User: How does a nanobody grip a mostly helical surface where leucines, prolines and aromatic rings lie beside charged glutamates and lysines? The target is a glutamate racemase from the Patescibacteria group.

Target: MVKEILKNISNRQIIYFGDTARLPYGTKGVDFVKKYSEKITQWLLDRGVKIIIIACHTSSALSGDYLKKQFQNVPIFDMITPTAEKISAFGFGRIGIIGTPGTIKSKAWENHLLKLNPRLEIYSLACPLLVPLVEQGWVDKKATKEIVKEYLSCFKDKKIEGLVLACTHYPMLEKVIKKVVGKKVKIINPAEILAKEVGKFLKENLEADYLPSSAKVTDGFQGNGYQIFFSDEPYNFKKISRMCFNKKIKPTILDPF

Starting nanobody: EVQLAESGGGLVEPGGSLRLSCAASGRTFGIKFMGWGRQAPGKQRELVATILSNGIILYVDSVKGRFTISRDNAKNTVYLQMNSLKPEDTAVYYCNAFSQRDVPPAEESWGQGTQVTVSS

Structure prediction before any mutation:
């Protein structure tokens, strides 16, 4: 997710907060996710951010609309809304959605999509094994292909026109997924769509805030325009840093809650 | 719909063995695969082993050669034979099943978990 955003807005300052002290959000109740998403949003606003990006499918599904209602004076972008609008514009009649159990159970995708097109046929499926497979680096293994086949076989008879990858890990399996569902099915990556929408918004509505040209390590700051916070020590920061930011970055451990 | 009951956990010394069982009940028709995950304190749940209905088996590297997954189709039961246990195998072990009848909504079920402790 963040990597796609950086690709589209590379000359902007970014503050990232990861709530590692309270992970996983995918198993938490709706009220818990709303409570801490609101606290994180307020914390970011207190630090002077101009826009909020919810870079998590579970948080977007459970709290996205709530946060937009609570914080009407700041643009808030979620993983669902830009993609739902694009699907409506494409004119699809039948789509599949794969995601984590929390995202699928929330019905957030169905609710957003059906509001825009009440006649849309939506086939959603939780695929919980796909995250562990990606995290193990097993995207090319035969066993991974067979597991993807078992999950996605249900779509073959439904003539879906598009398949939404409603999890940040699933785009790494896109080649295998496309082989299973067929080339005529459009694979929809919400992260890519969200990143492009944010880039367009910033170009049209906000002045560019470029990275400081003279920032140095001698004052204790990194000179790349990123500030990264975790509420608890991250389990594997090198892997997270490269996956999410494509750079080596020094985080701050701070639980403000 | 599908309910999973794990058993067989316990306390064991390093190098020891345990056999976990997971019985599926309820609407077990259409189960595509069953398997085991585990979660150590303060860590994310991780995949351990999976067995697909067509007999394909997957193990994570850390348990390959030490753990064996098997199933009894007549009893809708999956087993995890854990040999040569190490302290790092200490975790709550969860059984899971993925069932699919026609097309979504398909269902993934998890059990309540069984504690495995390997003490030095």
């Amino acid at each position: 997710m963040v990597k796609e955003i950086l690709k589209n807005i590379s000359n902007r300052q970014i503050i990232y907060f990861g709530d590692t002290a309270r992970l996983p959000y995918g198993t938490k109740g709706v009220d818990f996710v709303k409570k801490y998403s609101e606290k994180i949003t307020q914390w970011l606003l207190d630090r002077g951010v101009k826009i909020i990006i919810i870079a998590c499918h579970t948080s977007s599904a459970l709290s996205g609309d709530y946060l937009k209602k609570q914080f009407q004076n700041v643009p808030i972008f979620d993983m669902i809304t830009p993609t739902a609008e694009k699907i409506s514009a494409f004119g699809f009649g039948r789509i599949g959605i794969i995601g984590t159990p929390g995202t699928i159970k929330s019905k957030a995708w169905e609710n957003h999509l059906l509001k825009l097109n009440p006649r849309l046929e939506i086939y959603s499926l939780a695929c919980p094994l796909l995250v562990p497979l990606v995290e193990q680096g097993w995207v090319d293994k035969k066993a991974t292909k067979e597991i993807v086949k078992e999950y996605l076989s249900c779509f073959k008879d439904k003539k879906i026109e598009g398949l939404v990858l409603a999890c940040t890990h699933y785009p790494m399996l896109e080649k295998v997924i496309k082989k299973v569902v067929g080339k005529k099915v459009k694979i929809i990556n919400p992260a890519e769509i969200l990143a492009k929408e944010v880039g367009k918004f910033l170009k049209e509505n906000l002045e560019a805030d470029y990275l400081p040209s003279s920032a140095k390590v001698t004052d204790g700051f990194q000179g790349n325009g990123y500030q990264i916070f975790f509420s608890d020590e991250p389990y594997n920061f090198k892997k997270i840093s490269r996956m999410c930011f494509n750079k080596k970055i020094k985080p701050t451990i701070l639980d403000p809650f | 719909e599908v309910q999973l009951a794990e058993s067989g956990g316990g306390l064991v010394e390093p190098g020891g063995s345990l056999r976990l069982s997971c019985a599926a009940s309820g609407r077990t028709f259409g189960i595509k695969f069953m398997g085991w995950g585990r979660q150590a304190p303060g860590k994310q749940r991780e995949l351990v082993a999976t067995i697909l209905s067509n007999g394909i088996i997957l193990y994570v590297d850390s348990v390959k050669g030490r753990f064996t997954i098997s199933r009894d189709n007549a009893k809708n039961t999956v087993y995890l034979q854990m040999n040569s246990l190490k302290p790092e195998d200490t975790a709550v072990y969860y059984c899971n099943a993925f069932s699919q009848r026609d097309v979504p909504p398909a269902e993934e079920s998890w059990g309540q978990g069984t504690q495995v402790t390997v003490s030095s």

Reply: It has to cover the greasy patches without burying charges unpaired. Every structure and binding effect described here is computed, not measured. Numbering runs sequentially along each chain, not by an antibody scheme.

User: The first mutant has L58H and V103I. In the binder's CDR2, Leu58 rests on the target's Trp138 and Ala143, while Val103 in CDR3 has no steady contact. Is it a weaker or stronger partner?

Reply: Much weaker, the prediction says, with no reliable pose. Polar histidine may suit that nonpolar patch poorly, though the two mutations aren't separated. The starting nanobody remains the working design.

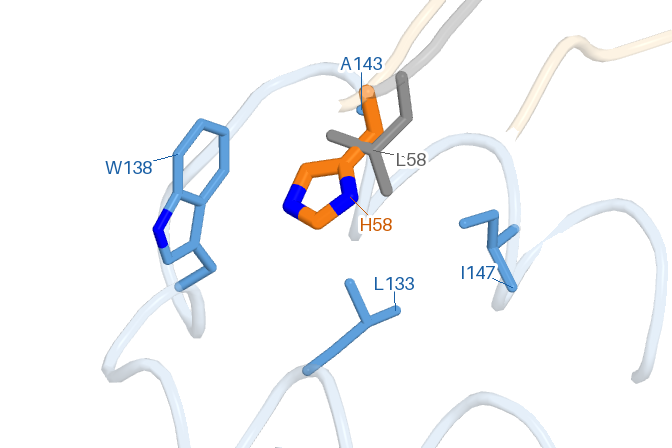
L58H near the target's Leu133, Trp138, Ala143 and Ile147, with the old side chain gray, the new one orange and target residues blue. Here and below, any dashes link polar atoms that lie close in one sampled model; a bond that most other predictions lack is treated as absent in the text.

User: Next come T50D and Q100S. The binder's Thr50 grazes the target's Leu129, and Gln100 brushes Glu150, Tyr151 and Cys154. Better, worse or a tie?

Reply: Predicted far worse, without a credible placement. A carboxylate beside leucine could be costly to bury, but the serine may contribute too.

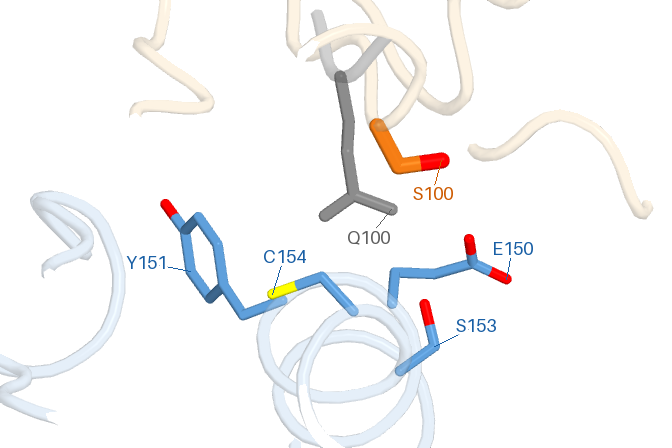
Q100S beside the target's Glu150, Tyr151, Ser153 and Cys154.

User: How do Q100Y and D102Y fare? The binder's Gln100 has only those light contacts, and its Asp102 nothing steady.

Reply: Far worse in the prediction, and the pose is uncertain. Two bulky rings might crowd CDR3 or change its shape, but the contacts don't settle it.

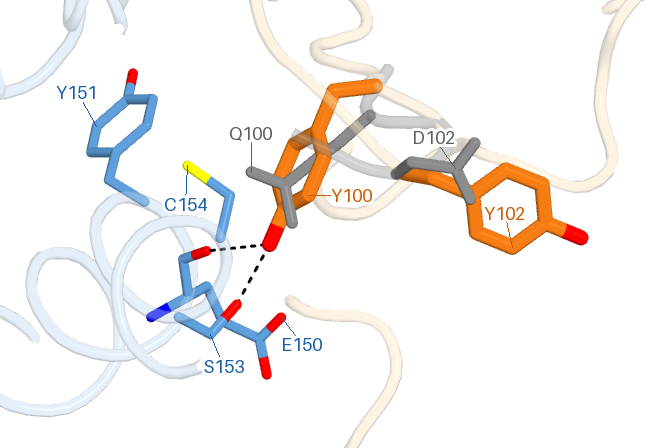
Q100Y and D102Y, shown with the target's Glu150, Tyr151, Ser153 and Cys154.

User: In CDR3, Phe98 lies against the target's Tyr151, and Pro104 against its Ser124. Is F98W with P104V better, worse or the same?

Reply: About the same, as computed, so neither is kept. Trp98 reaches the target's Leu125, Pro128 and Tyr151 and hydrogen-bonds to the Ala126 backbone. However, Val104 holds no lasting contact, and the binder's Val60 leaves the target's Trp138. Gains and losses may cancel.

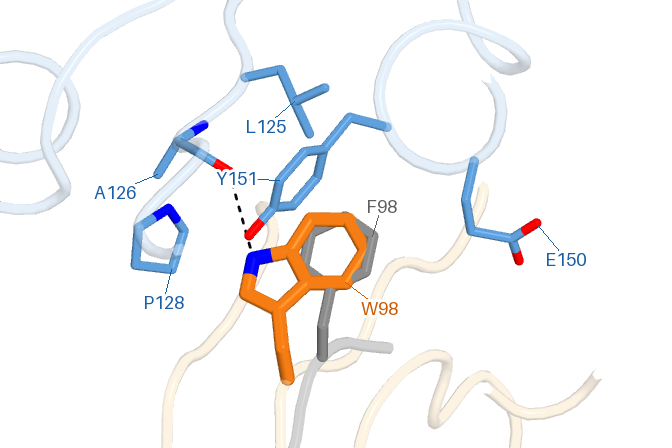
F98W among the target's Leu125, Ala126, Pro128, Glu150 and Tyr151.

User: Phe33 in CDR1 sits on the target's Leu129 and Tyr151, sharing that tyrosine with the binder's Phe98. Is F33N with F98M an improvement or a regression?

Reply: A large predicted regression, with no dependable pose. Both rings around the target's Tyr151 go at once, and a small amide and a flexible chain probably can't replace their flat surfaces.

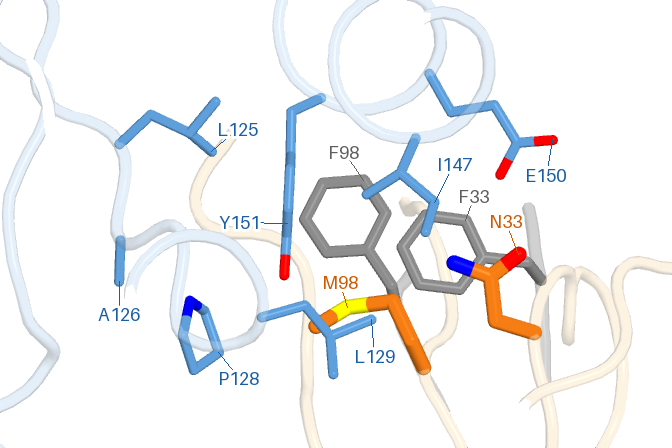
F33N and F98M with the target's Leu125, Ala126, Pro128, Leu129, Ile147, Glu150 and Tyr151.

User: And F33S with V103P, again replacing the binder's ring on the target's Leu129 and Tyr151, plus the valine with no steady partner? Weaker or stronger?

Reply: Much weaker, it appears from the modelling, which finds no convincing pose. Both small polar replacements for Phe33 accompany large losses, suggesting the ring matters, though proline could also distort CDR3.

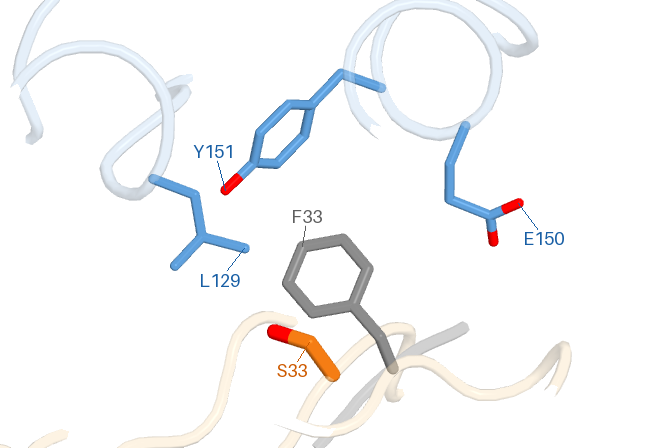
F33S facing the target's Leu129, Glu150 and Tyr151.

User: V103I and P104S change that same valine and the binder's proline touching the target's Ser124. What's the verdict?

Reply: A predicted tie, so the working design stands. Neither new residue makes a steady contact, while the binder's Leu47 picks up the target's Pro132. Pro104 looks dispensable. Ile103 seems tolerated, which points toward L58H as the trouble in the first mutant.

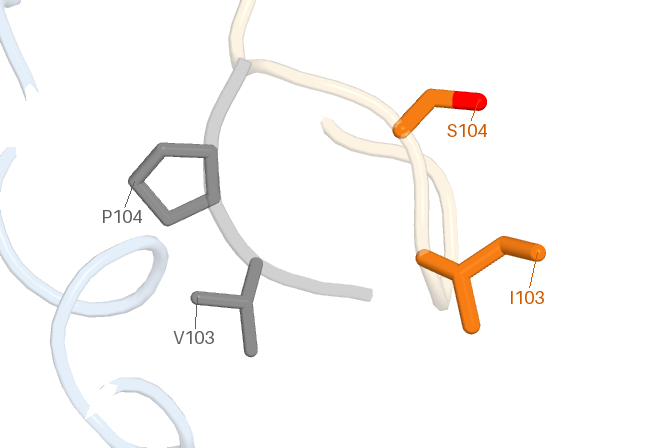
V103I and P104S, with the old binder laid onto the new pose and no target residue close enough to draw.

User: The binder's Ser53 just skims the target's Glu150, and Phe98 leans on its Tyr151. How does S53N with F98V compare?

Reply: It is predicted to fare worse, with no trustworthy pose. Valine is probably too short to cover the tyrosine as phenylalanine or tryptophan does, though the asparagine's share is unknown.

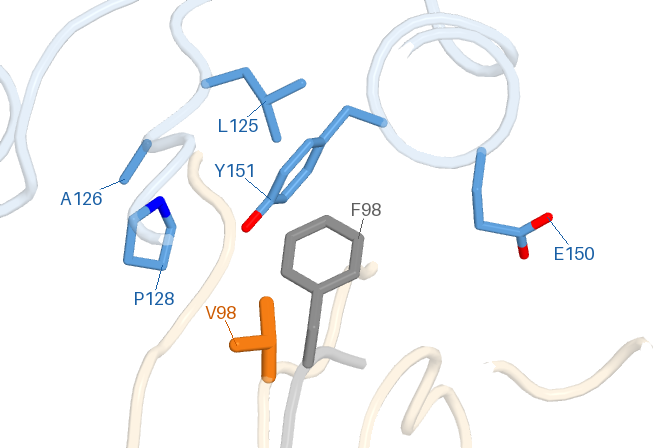
F98V near the target's Leu125, Ala126, Pro128, Glu150 and Tyr151.

User: Now Q100A and E108F, both in CDR3. Gln100 lightly meets the target's Glu150, Tyr151 and Cys154, and Glu108 lies on its Pro128. Better, worse or the same?

Reply: Better, by prediction, and this becomes the working design. Phe108 covers the target's Pro128, Leu129 and Tyr151, while Ala100 only grazes Glu150 and Ser153. The pose shifts, bringing the binder's Phe33 onto the target's Ile147, Gln44 onto Pro24, and Ile56 onto Lys142. A ring plausibly suits this nonpolar patch better than a charge, although the smaller alanine may also help.

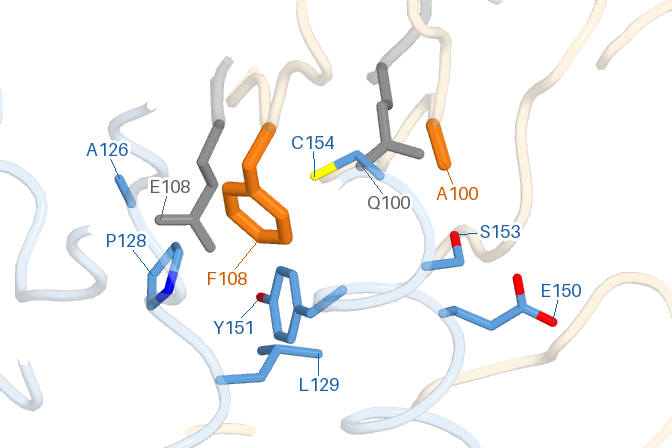
E108F and Q100A with the target's Ala126, Pro128, Leu129, Glu150, Tyr151, Ser153 and Cys154.

User: The binder's Leu52 rests on the target's Glu146, and Phe108 on Pro128, Leu129 and Tyr151. Is L52Q with F108Y an improvement or a regression?

Reply: A steep regression in the prediction, leaving the pose unresolved. Both mutations put polar groups where hydrocarbon was packed, and either might shed water without finding a hydrogen-bond partner.

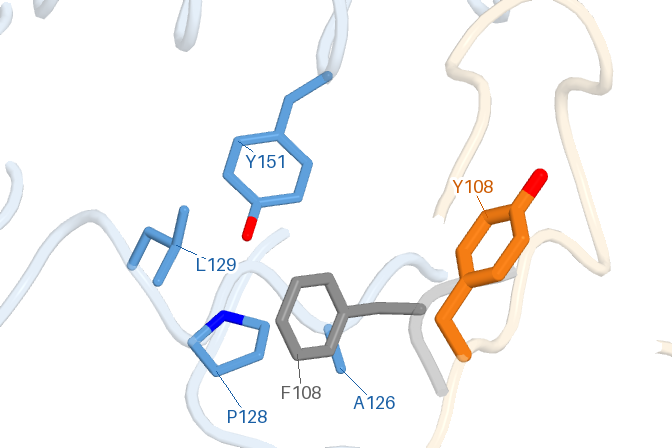
F108Y, laid onto the earlier design's pose, near the target's Ala126, Pro128, Leu129 and Tyr151.

User: What about K32R and P105D? Lys32 in CDR1 lies against the target's Glu150, and Pro105 in CDR3 has no regular contact. Weaker or stronger?

Reply: Stronger, as modelled, and both carry forward. Arg32 keeps that contact, adds a salt bridge to Glu150 and hydrogen-bonds to the target's Ser153. Elsewhere, the binder's Leu52 gains the target's Ile147, Phe98 gains Cys154, and Asp102 forms a salt bridge with Lys158. Arginine's branched tip may help, but Asp105, despite having no steady contact, could be reshaping the loop.

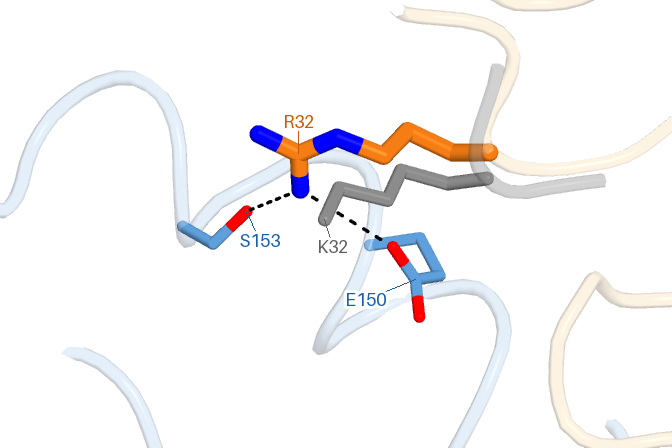
K32R beside the target's Glu150 and Ser153.

User: The binder's Leu52 now touches the target's Glu146 and Ile147, and Phe98 touches Leu125, Glu150, Tyr151 and Cys154. How would you tag L52A with F98H?

Reply: Far worse, by the computation. Ala52 has no stable contact, while His98 keeps the target's Tyr151 and hydrogen-bonds to the Ala126 backbone. The binder shifts, losing Arg32's packing on Glu150, Asp102's bridge to Lys158 and Val103's contact with Cys154. Its Arg32 and Asn54 gain hydrogen bonds to Glu150, the former through the target's backbone, and Leu47 meets Pro132. These additions apparently cannot repay the lost nonpolar packing.

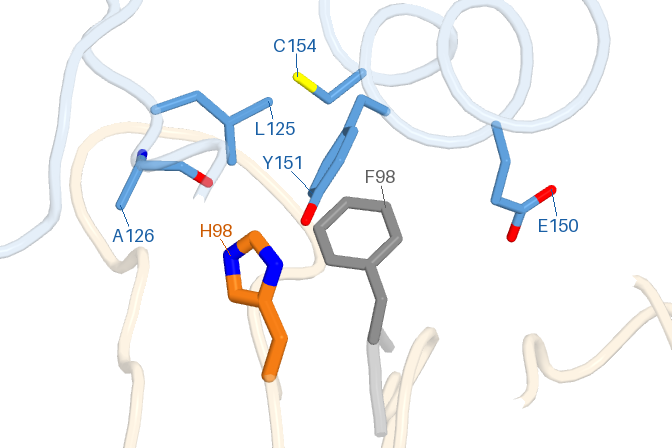
F98H with the target's Leu125, Ala126, Glu150, Tyr151 and Cys154.

User: Take R32S and V103I. The binder's Arg32 bonds to the target's Glu150 and Ser153, and in the working design Val103 nestles against Tyr123, Cys154 and Phe155. How does this mutant fare?

Reply: It fares better in the prediction and becomes the working design. Ser32 touches and hydrogen-bonds to Glu150, so the salt bridge seems unnecessary. Ile103 keeps valine's partners, while the binder's Leu52 loses the target's Ile147. Isoleucine may fill its patch more fully now that this position meets the target, but the contacts alone don't explain the gain.

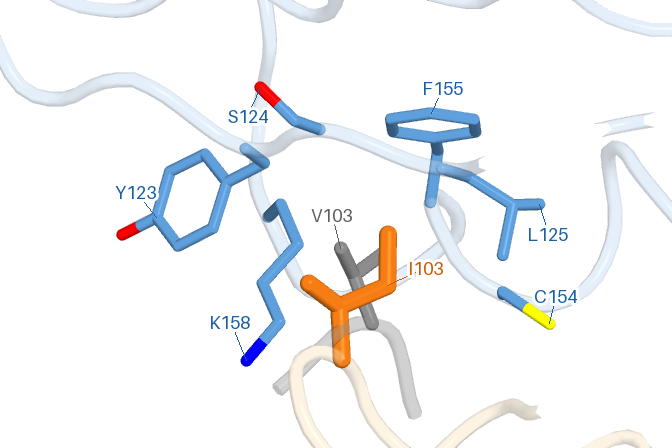
V103I among the target's Tyr123, Ser124, Leu125, Cys154, Phe155 and Lys158.

User: In CDR2, Ile56 spans the target's Lys142, Ala143 and Glu146, and Tyr59 brushes its Trp138. Is I56T with Y59V better, worse or the same?

Reply: About the same, as predicted, so neither is adopted. Thr56 retains only Ala143, and Val59 still just skims Trp138. The lost contacts with charged side chains probably contribute little.

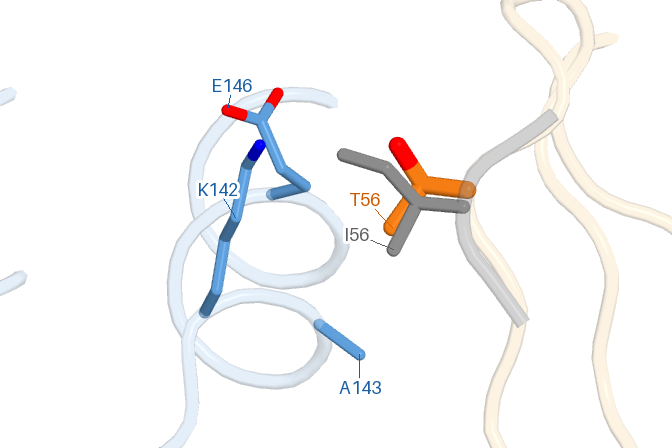
I56T near the target's Lys142, Ala143 and Glu146.

User: Which design is best overall?

Reply: The one carrying K32S, Q100A, V103I, P105D and E108F relative to the start. It is predicted to bind far better, with a confidently modelled interface.

Final nanobody: EVQLAESGGGLVEPGGSLRLSCAASGRTFGISFMGWGRQAPGKQRELVATILSNGIILYVDSVKGRFTISRDNAKNTVYLQMNSLKPEDTAVYYCNAFSARDIPDAEFSWGQGTQVTVSS

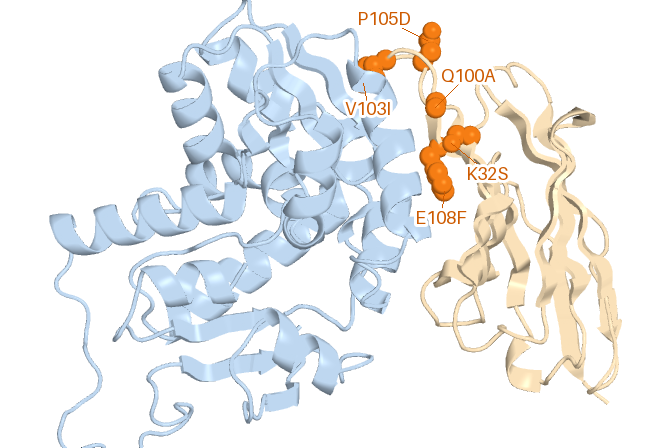
The final complex, with the target pale blue, the binder pale orange and side chains that differ from the start as orange spheres.

User: So what does this target want from a binder?

Reply: The predictions favor large nonpolar rings at binder positions 33, 98 and 108, covering the target's Leu125, Pro128, Leu129, Ile147 and Tyr151. Phenylalanine serves at each, and tryptophan seems tolerated at 98. Around that core they favor aliphatic side chains: Ile103 against the target's Tyr123, Cys154 and Phe155, Leu58 and Val60 against Trp138, and Leu52 along Glu146. Position 32 suits a hydrogen-bond donor for the target's Glu150, with no charge required. Alanine works at 100, while 56, 59 and 104 look more forgiving.

The predictions disfavor shrinking the core rings, adding polar groups at 52, 58 or 108, placing an acid at 50, and putting bulky rings at 100 and 102. Because every mutant changes two residues, these preferences for single positions remain inferences.